The target is a CobQ/CobB/MinD/ParA nucleotide binding domain-containing protein from Roseburia, possibly a single domain of it.

Target sequence: MGSFAGREPAKRTVGVLGSERGVGVTQFCVALANFISLESGSNVQLLDVSGTGQLARVPVTADKRLFGVTYFADVDKKQIPALMSRDYDYMILDLGSDRSCNYAEFLRCTKKIVVGSFCLWKRQAYDDLMQFVKNEAGYTDWEFCALFGKKEDKKEFKKRYGVPLRAIPFLQDPYELGREDFLFLKEFTRGI

Starting minibinder: MSKEEAKRLMILFMSEAIKRYEKHVSEISSSGSLSDKQKEELIALAERRLDKLLNVIYEKYTN

Computed backbone of the complex, before any changes:
């Protein structure tokens, strides 16, 4: 219980990397940012490093804020060190799905989250990512998340890779979290 | 935790949630970058977000 009674002043950088395009990385980042801001009142910055331009349409105030989240659309990775020196409680980095571009930035984050999908045609991309990262020191401390992860998928993933898989909800509206989304994020953020 | 301490914490966190809501509404209302329709919709959303948070706080400290 850290959000309301025991807020820590230490900065957190949270990197989110996708197994492929279209697996919900940006939606997850927005939902996570909005949950943290809403539930704890923390100062949250969300950086779009993905190159997809998805955050450019967020209806922000002149200071690029909405509901306590500051949105940095279209961030070049060379800007990240300067942004990390600014005042914030959480920095969430949407690193997209091209691990050839943003992998070093992902590894530098204090928390590392992988998002993918266990739909039939998307499962292979997650397995390819796991083959890429399985030799990384400390990968067992990462959070591995997937849309459509059934109970058997979780068992097979744990058996194959030695780490748990978290099934994530649809996050249909990341700015107005439904009950299932809120409960998931409340439990999820206890580990961050 | 005692009933008295739980009530005190509930009131504190609800008060903090309401203060943040008021700040967010003020930021939206005073924005030169948002249309009147966007302001109306975002303020309504801010209110629904506050209501949900207040219910979560209430349930935590009374159940």
């Amino acid at each position: 219980m850290g959000s309301f009674a025991g807020r820590e002043p230490a900065k957190r950088t949270v990197g989110v990397l996708g197994s492929e395009r279209g697996v919900g990385v940006t939606q997850f980042c927005v939902a996570l940012a909005n949950f943290i801001s809403l539930e704890s009142g923390s100062n949250v910055q969300l950086l779009d490093v993905s190159g997809t331009g998805q955050l450019a349409r967020v209806p922000v105030t002149a200071d690029k804020r909405l509901f306590g989240v500051t949105y940095f659309a279209d961030v070049d990775k060379k800007q990240i060190p300067a942004l990390m020196s600014r005042d914030y409680d959480y920095m969430i980095l949407d690193l997209g799905s091209d691990r050839s571009c943003n992998y070093a930035e992902f590894l530098r984050c204090t928390k590392k989250i992988v998002v993918g999908s266990f739909c039939l045609w998307k499962r292979q991309a997650y397995d390819d990512l796991m083959q890429f990262v399985k030799n990384e020191a400390g990968y067992t401390d990462w959070e591995f998340c997937a849309l459509f992860g059934k109970k058997e998928d979780k068992k097979e993933f744990k058996k194959r890779y030695g780490v748990p898989l978290r099934a994530i909800p649809f996050l249909q509206d990341p700015y107005e979290l439904g009950r299932e989304d809120f409960l998931f994020l409340k439990e999820f953020t206890r580990g961050i | 935790m005692s009933k008295e301490e739980a009530k005190r914490l509930m009131i504190l966190f609800m008060s903090e949630a309401i203060k943040r809501y008021e700040k967010h509404v003020s930021e939206i209302s005073s924005s030169g970058s948002l249309s009147d329709k966007q302001k109306e919709e975002l303020i309504a959303l801010a209110e629904r977000r506050l209501d949900k948070l207040l219910n979560v706080i209430y349930e935590k400290y009374t159940n």

All structures and binding outcomes here are computed predictions, not measurements.

## Round 1

The starting binder, our first template, receives E27Y and A46I. Glu27, in helix 1, forms a salt bridge with target Arg65, and Ala46, in helix 2, rests against target Phe67. My guess from the prediction is that the pair greatly weakens binding.

No reliable binding pose emerges, and the template stands. Tyrosine gives up the charge pairing and isoleucine may crowd Phe67, but either could be responsible.

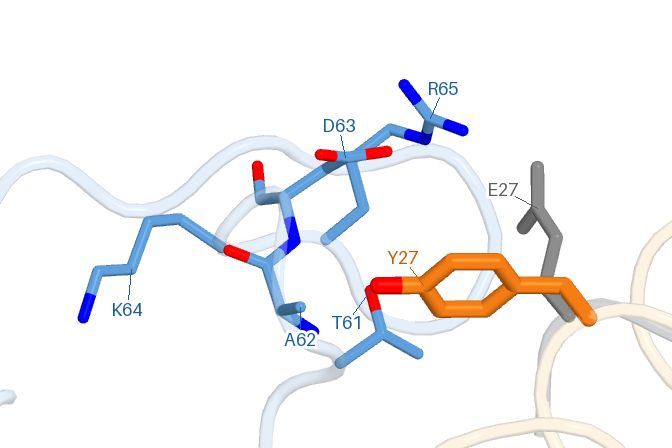
E27Y laid onto the template's pose near target Thr61 and Arg65, with the old side chain gray, the new one orange and target residues blue. Only one of the repeated predictions is pictured each time, with dashes for its possible hydrogen bonds; only those that persist from model to model count as bonds in the text.

## Round 2

The edits are F13Y and L42F. Phe13, in helix 1, has no consistent target contact, while Leu42, in helix 2, sits against target Pro59, Leu66 and Phe67. The predicted effect on binding is unfavorable.

Tyr13 reaches target Met1 and Phe4, and Phe42 keeps the leucine's partners, but binder Arg49 loses its hydrogen bond to target Asn34. The larger ring at 42 may shift helix 2, though the contacts do not settle this. Neither edit is kept.

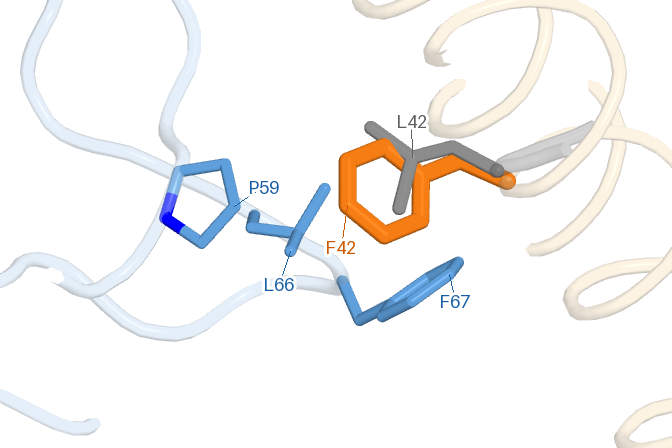
L42F with target Pro59, Leu66 and Phe67.

## Round 3

F13L changes the same noncontacting phenylalanine, and L53D replaces a helix 2 leucine lying against target Leu38. With both applied, binding is expected to drop sharply.

The model cannot place this binder with confidence, so the edits are dropped. Aspartate would put a negative charge beside greasy Leu38 and acidic Glu39 of the target, a likely problem, although F13L could contribute.

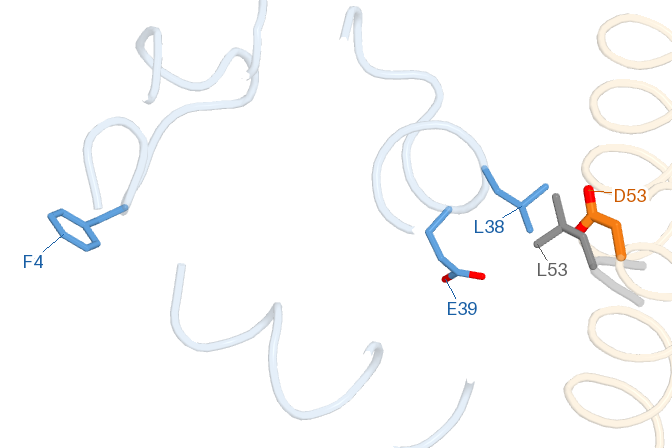
L53D with target Phe4, Leu38 and Glu39.

## Round 4

Consider R49H and L53E. Arg49, in helix 2, hydrogen-bonds to target Asn34 and the Tyr175 backbone and leans on Phe67; Leu53 touches target Leu38. Relative to the template, predicted affinity is much lower.

Again there is no dependable pose, and nothing carries forward. Both variants with an acid at 53 fare badly, suggesting that this site dislikes negative charge, but the histidine's share is unknown.

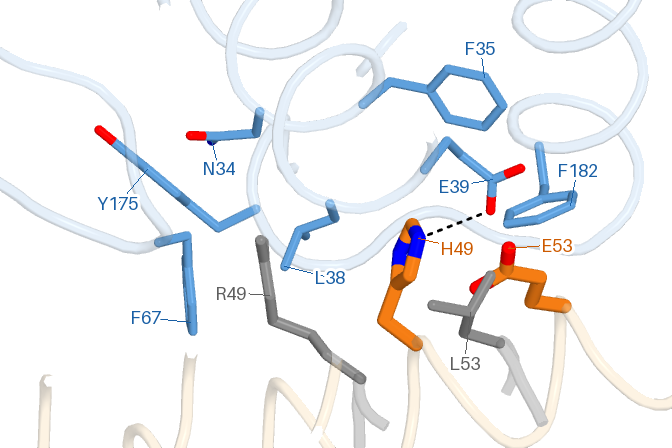
R49H and L53E with target Asn34, Leu38, Glu39, Phe67 and Tyr175.

## Round 5

L53F alone replaces the leucine that meets target Leu38. Versus the template, this variant is predicted to bind better.

Phe53 retains Leu38 and adds target Glu39 and Phe182, so the larger nonpolar side chain probably fills space that leucine leaves open. Nearby, binder Lys52 trades a hydrogen bond to the target's Leu177 backbone for contact with Glu176. L53F enters the template.

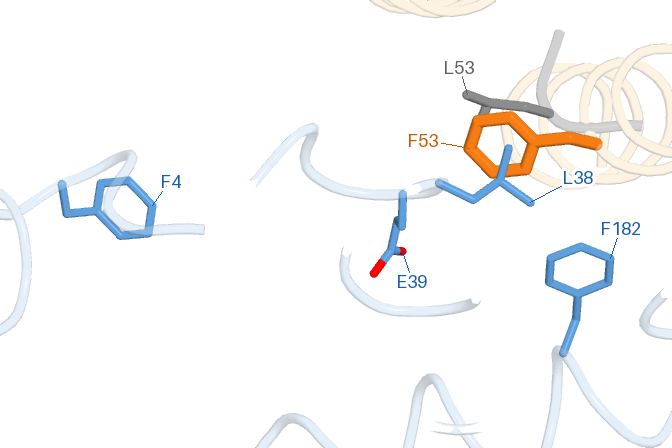
L53F with target Phe4, Leu38, Glu39 and Phe182.

## Round 6

Next come H24N and K52A. His24, in helix 1, touches target Phe67 and hydrogen-bonds to the Gly68 backbone; Lys52, in helix 2, forms a salt bridge with target Glu176. The modelled interface after these edits is plausibly more stable.

Asn24 stays against Phe67, and Ala52 only grazes target Phe182. Elsewhere, binder Ile28 gains target Leu66, and binder Ser31 hydrogen-bonds to the target's Ala62 backbone. Smaller side chains may let the binder settle more snugly, but the credit cannot be divided. Both join the template.

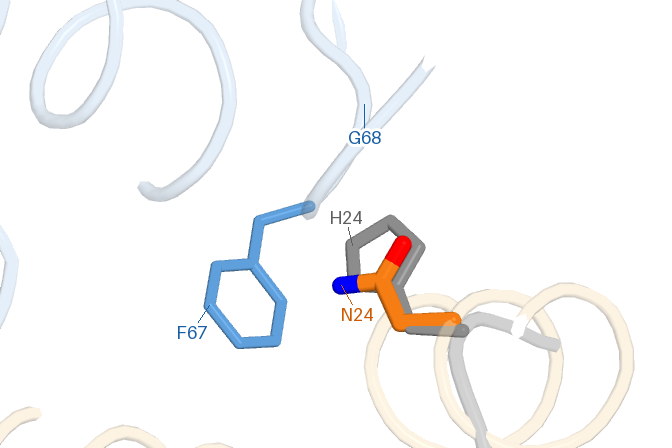
H24N with target Phe67 and Gly68.

## Round 7

L42K changes the leucine now nestled against target Pro59 and Leu66. Going by the model, my guess is that it weakens binding severely.

The complex has no trustworthy pose, and Leu42 stays. This lone edit probably forces a charge into a hydrophobic patch, where lysine would shed water with no acidic partner in return.

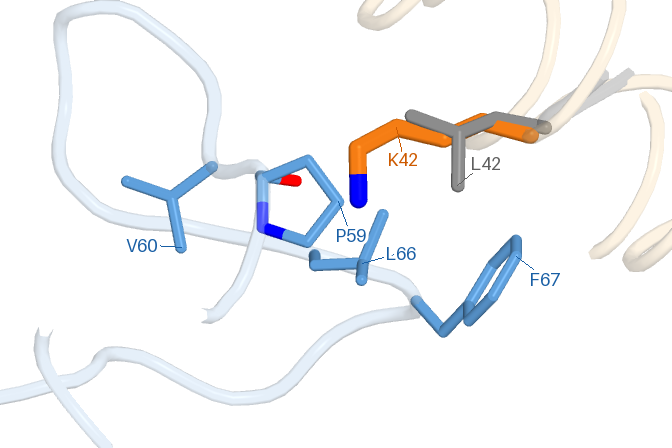
L42K laid onto the template's pose, with target Pro59, Val60, Leu66 and Phe67.

## Round 8

E27L and R49K alter two charged residues. Glu27 pairs with target Arg65, while Arg49 contacts target Asn34, Phe67 and Tyr175. The computed effect on binding is strongly unfavorable.

No convincing pose is found, and the template is unchanged. Lysine preserves the charge at 49, whereas leucine cannot form the salt bridge at 27. That makes E27L the likelier cause, without isolating it.

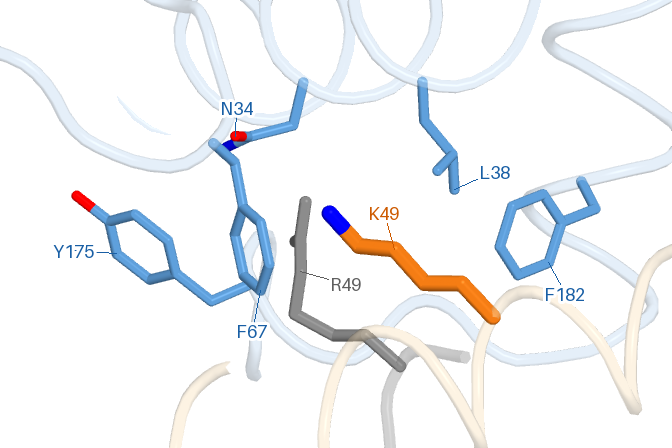
R49K with target Asn34, Leu38, Phe67 and Tyr175.

## Round 9

N24I and I28E fall a turn apart in helix 1. Asn24 touches target Phe67, and Ile28 covers target Leu66 and Phe67. If both are applied, predicted binding falls steeply.

The binder's placement becomes uncertain, and both are discarded. Glutamate against two hydrophobic side chains seems the poorer match, though a branched residue at 24 might also fit badly.

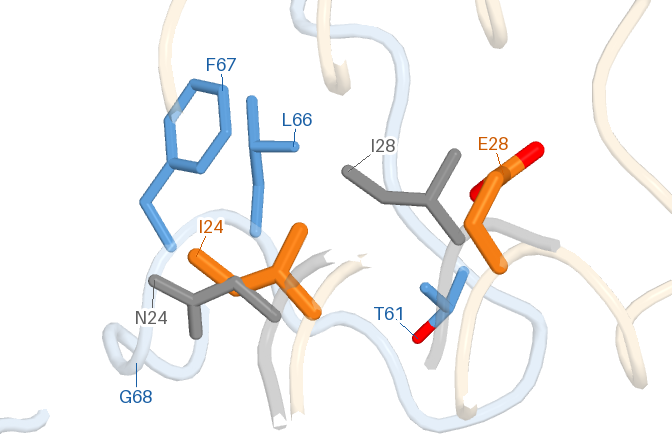
I28E and N24I laid onto the template's pose, with target Thr61, Leu66, Phe67 and Gly68.

## Round 10

Take N24S and V56Q. Asn24 meets target Phe67, and Val56, in helix 2, meets target Phe182. Computed affinity is lowered relative to the template.

Ser24 hardly reaches Phe67, and binder Ile28 loses both target Leu66 and Phe67. Gln56 still touches Phe182, but offers it a more polar neighbor. Looser hydrophobic packing at either site could explain the result. Neither edit is retained.

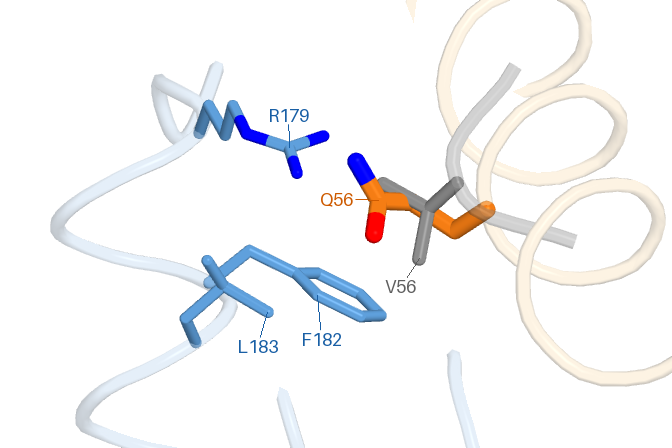
V56Q with target Arg179, Phe182 and Leu183.

## Round 11

R20N and E27Q are both in helix 1. Arg20 hydrogen-bonds to the backbone of target Leu38 and Glu39 and touches Gly41; Glu27 pairs with target Arg65. Versus the template, the variant is expected to bind worse.

Asn20 only brushes target Ser37 and Leu38, and Gln27 makes faint contact with target Thr61 and Arg65. Asparagine seems too short for arginine's hydrogen bonds, and glutamine lacks the charge for a salt bridge. Either loss may matter, and the template stays.

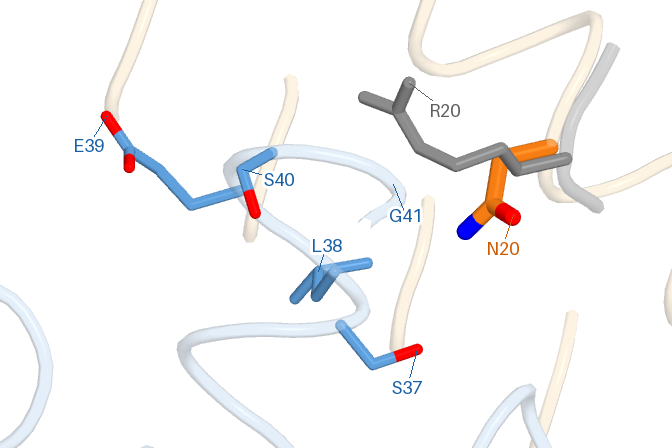
R20N with target Ser37 through Gly41.

## Round 12

V56F and K60I lie toward the end of helix 2. Val56 touches target Phe182, and Lys60 sits close to the like-charged target Lys186. The predicted interface is plausibly more stable after this pair.

Phe56 spreads across target Phe182, Leu183 and Lys186, while Ile60 just skims Lys186. Binder Glu59 also gains contact with target Arg179. Broader nonpolar coverage and relief of charge repulsion are both reasonable explanations. The template takes both edits.

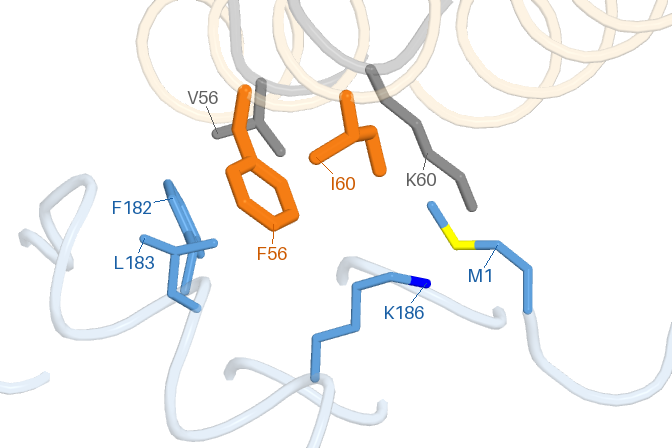
V56F and K60I with target Met1, Phe182, Leu183 and Lys186.

## Round 13

The edits are I28T and F56A. Ile28 lies on target Leu66 and Phe67, and Phe56 on target Phe182, Leu183 and Lys186. From the modelling, my guess is that they weaken binding a great deal.

Thr28 loses steady contact with the target, Ala56 keeps only Phe182, and the salt bridge from binder Glu27 to target Arg65 disappears. Stripping nonpolar bulk from two separate patches probably loosens the whole interface. Neither edit survives.

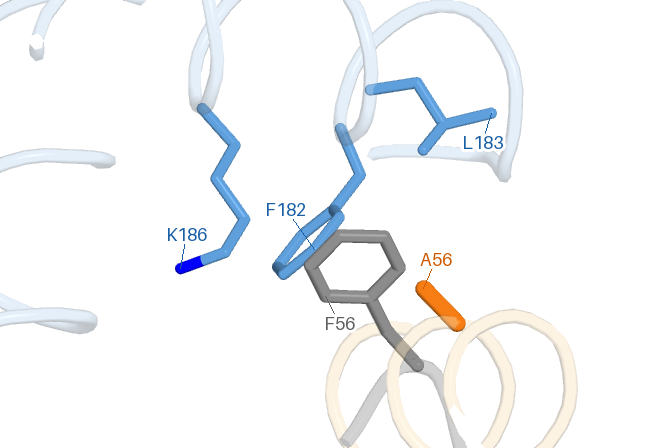
F56A with target Phe182, Leu183 and Lys186.

## Round 14

S33A and N63Q change loop positions. Ser33, between the helices, hydrogen-bonds to the backbone of target Val60 and Ala62; the terminal Asn63 has no regular partner. The predicted effect on binding is about null.

Ala33 touches target Ala62 without the hydrogen bonds, and Gln63 remains uninvolved. Those bonds may be worth little because water can replace them. The template is left alone.

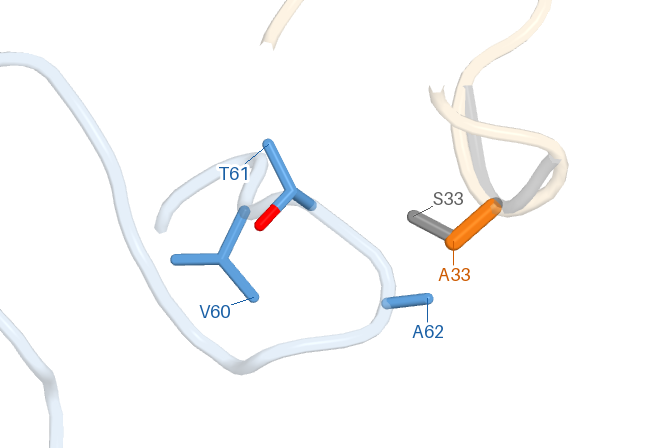
S33A with target Val60, Thr61 and Ala62.

## Round 15

L12R and F53R introduce two arginines. Leu12, in helix 1, touches target Phe4, and Phe53 contacts target Leu38, Glu39 and Phe182. If both are applied, binding is predicted to go down.

Arg12 finds no steady partner. Arg53 keeps Leu38 and forms a salt bridge with Glu39, but loses Phe182. The new charge pair may not repay the lost aromatic packing, though L12R is also present. Both are set aside.

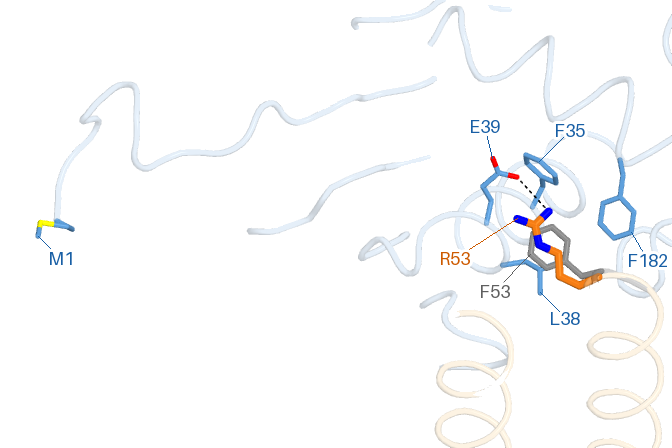
F53R with target Leu38, Glu39 and Phe182.

## Round 16

Now consider L12R with S33A. Leu12 rests on target Phe4, and Ser33 bonds to the backbone of target Val60 and Ala62. Predicted affinity is neither appreciably raised nor lowered.

Arg12 hydrogen-bonds to the target's Gly2 backbone, and Ala33 again touches Ala62. Since L12R appears tolerated here, F53R is the likelier source of the decline in round 15. The template does not change.

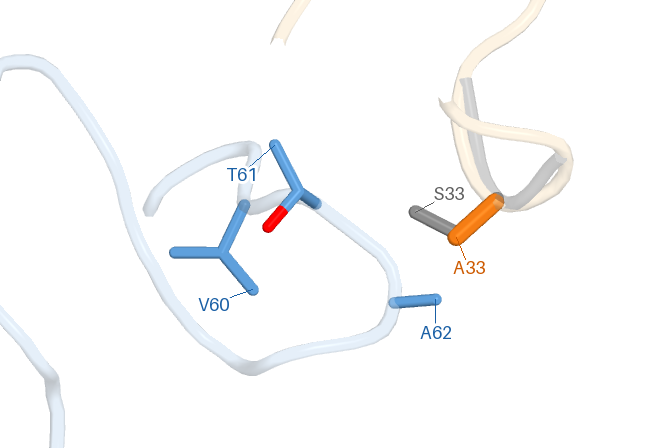
S33A beside target Val60, Thr61 and Ala62.

## Round 17

R49A alone removes the arginine that hydrogen-bonds to target Asn34 and leans on Phe67. Versus the template, it is modelled to bind about equally well.

Ala49 makes only glancing contact with target Tyr175, while binder Leu45 gains that residue and binder Arg20 bonds to the target's Ser37 backbone. Arg49 thus looks dispensable here, perhaps because other contacts compensate. This points toward L53E and E27L in rounds 4 and 8, although those used other templates and substitutions at 49. R49A is not adopted.

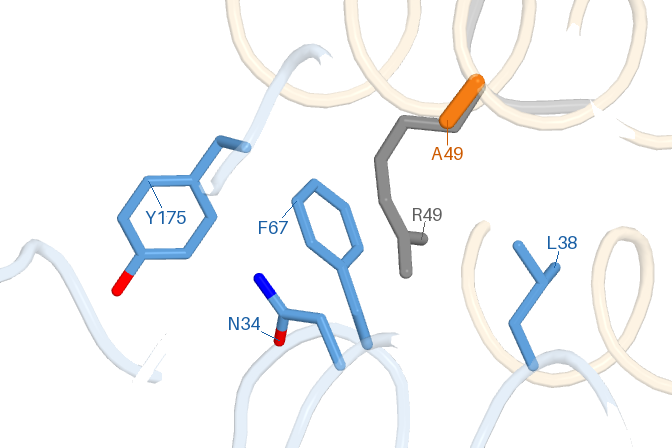
R49A with target Asn34, Leu38, Phe67 and Tyr175.

## What the predictions favor

The best design is the round 12 template, carrying H24N, K52A, L53F, V56F and K60I. It has a confidently modelled interface and is predicted to bind far better than the start.

Final sequence: MSKEEAKRLMILFMSEAIKRYEKNVSEISSSGSLSDKQKEELIALAERRLDAFLNFIYEIYTN

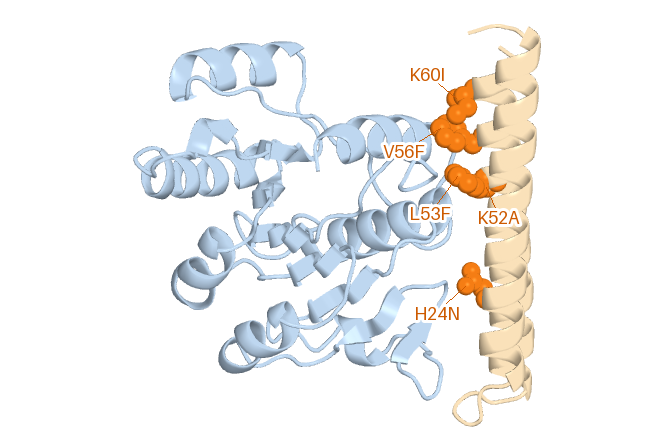
The final complex, with the target pale blue, the binder pale orange and side chains that differ from the start as orange spheres.

The predictions favor covering two hydrophobic areas of the target. Around its Pro59, Leu66 and Phe67, they prefer the binder's Ile28 and Leu42, with small Ala46 and Asn24 alongside. Across its Leu38, Phe182 and Leu183, they prefer phenylalanines at binder positions 53 and 56, with Ala52 and uncharged Ile60 nearby. Only the benefit of Phe53 is shown by a single edit.

Among polar contacts, they favor keeping binder Glu27 opposite target Arg65 and binder Arg20 reaching the backbone of target Leu38 and Glu39, though neither is changed alone. Binder positions 12, 33, 49 and 63 appear more forgiving. The changes to avoid are charges at binder positions 28, 42 and 53, smaller or more polar side chains at 28 and 56, and probably a positive charge facing target Lys186.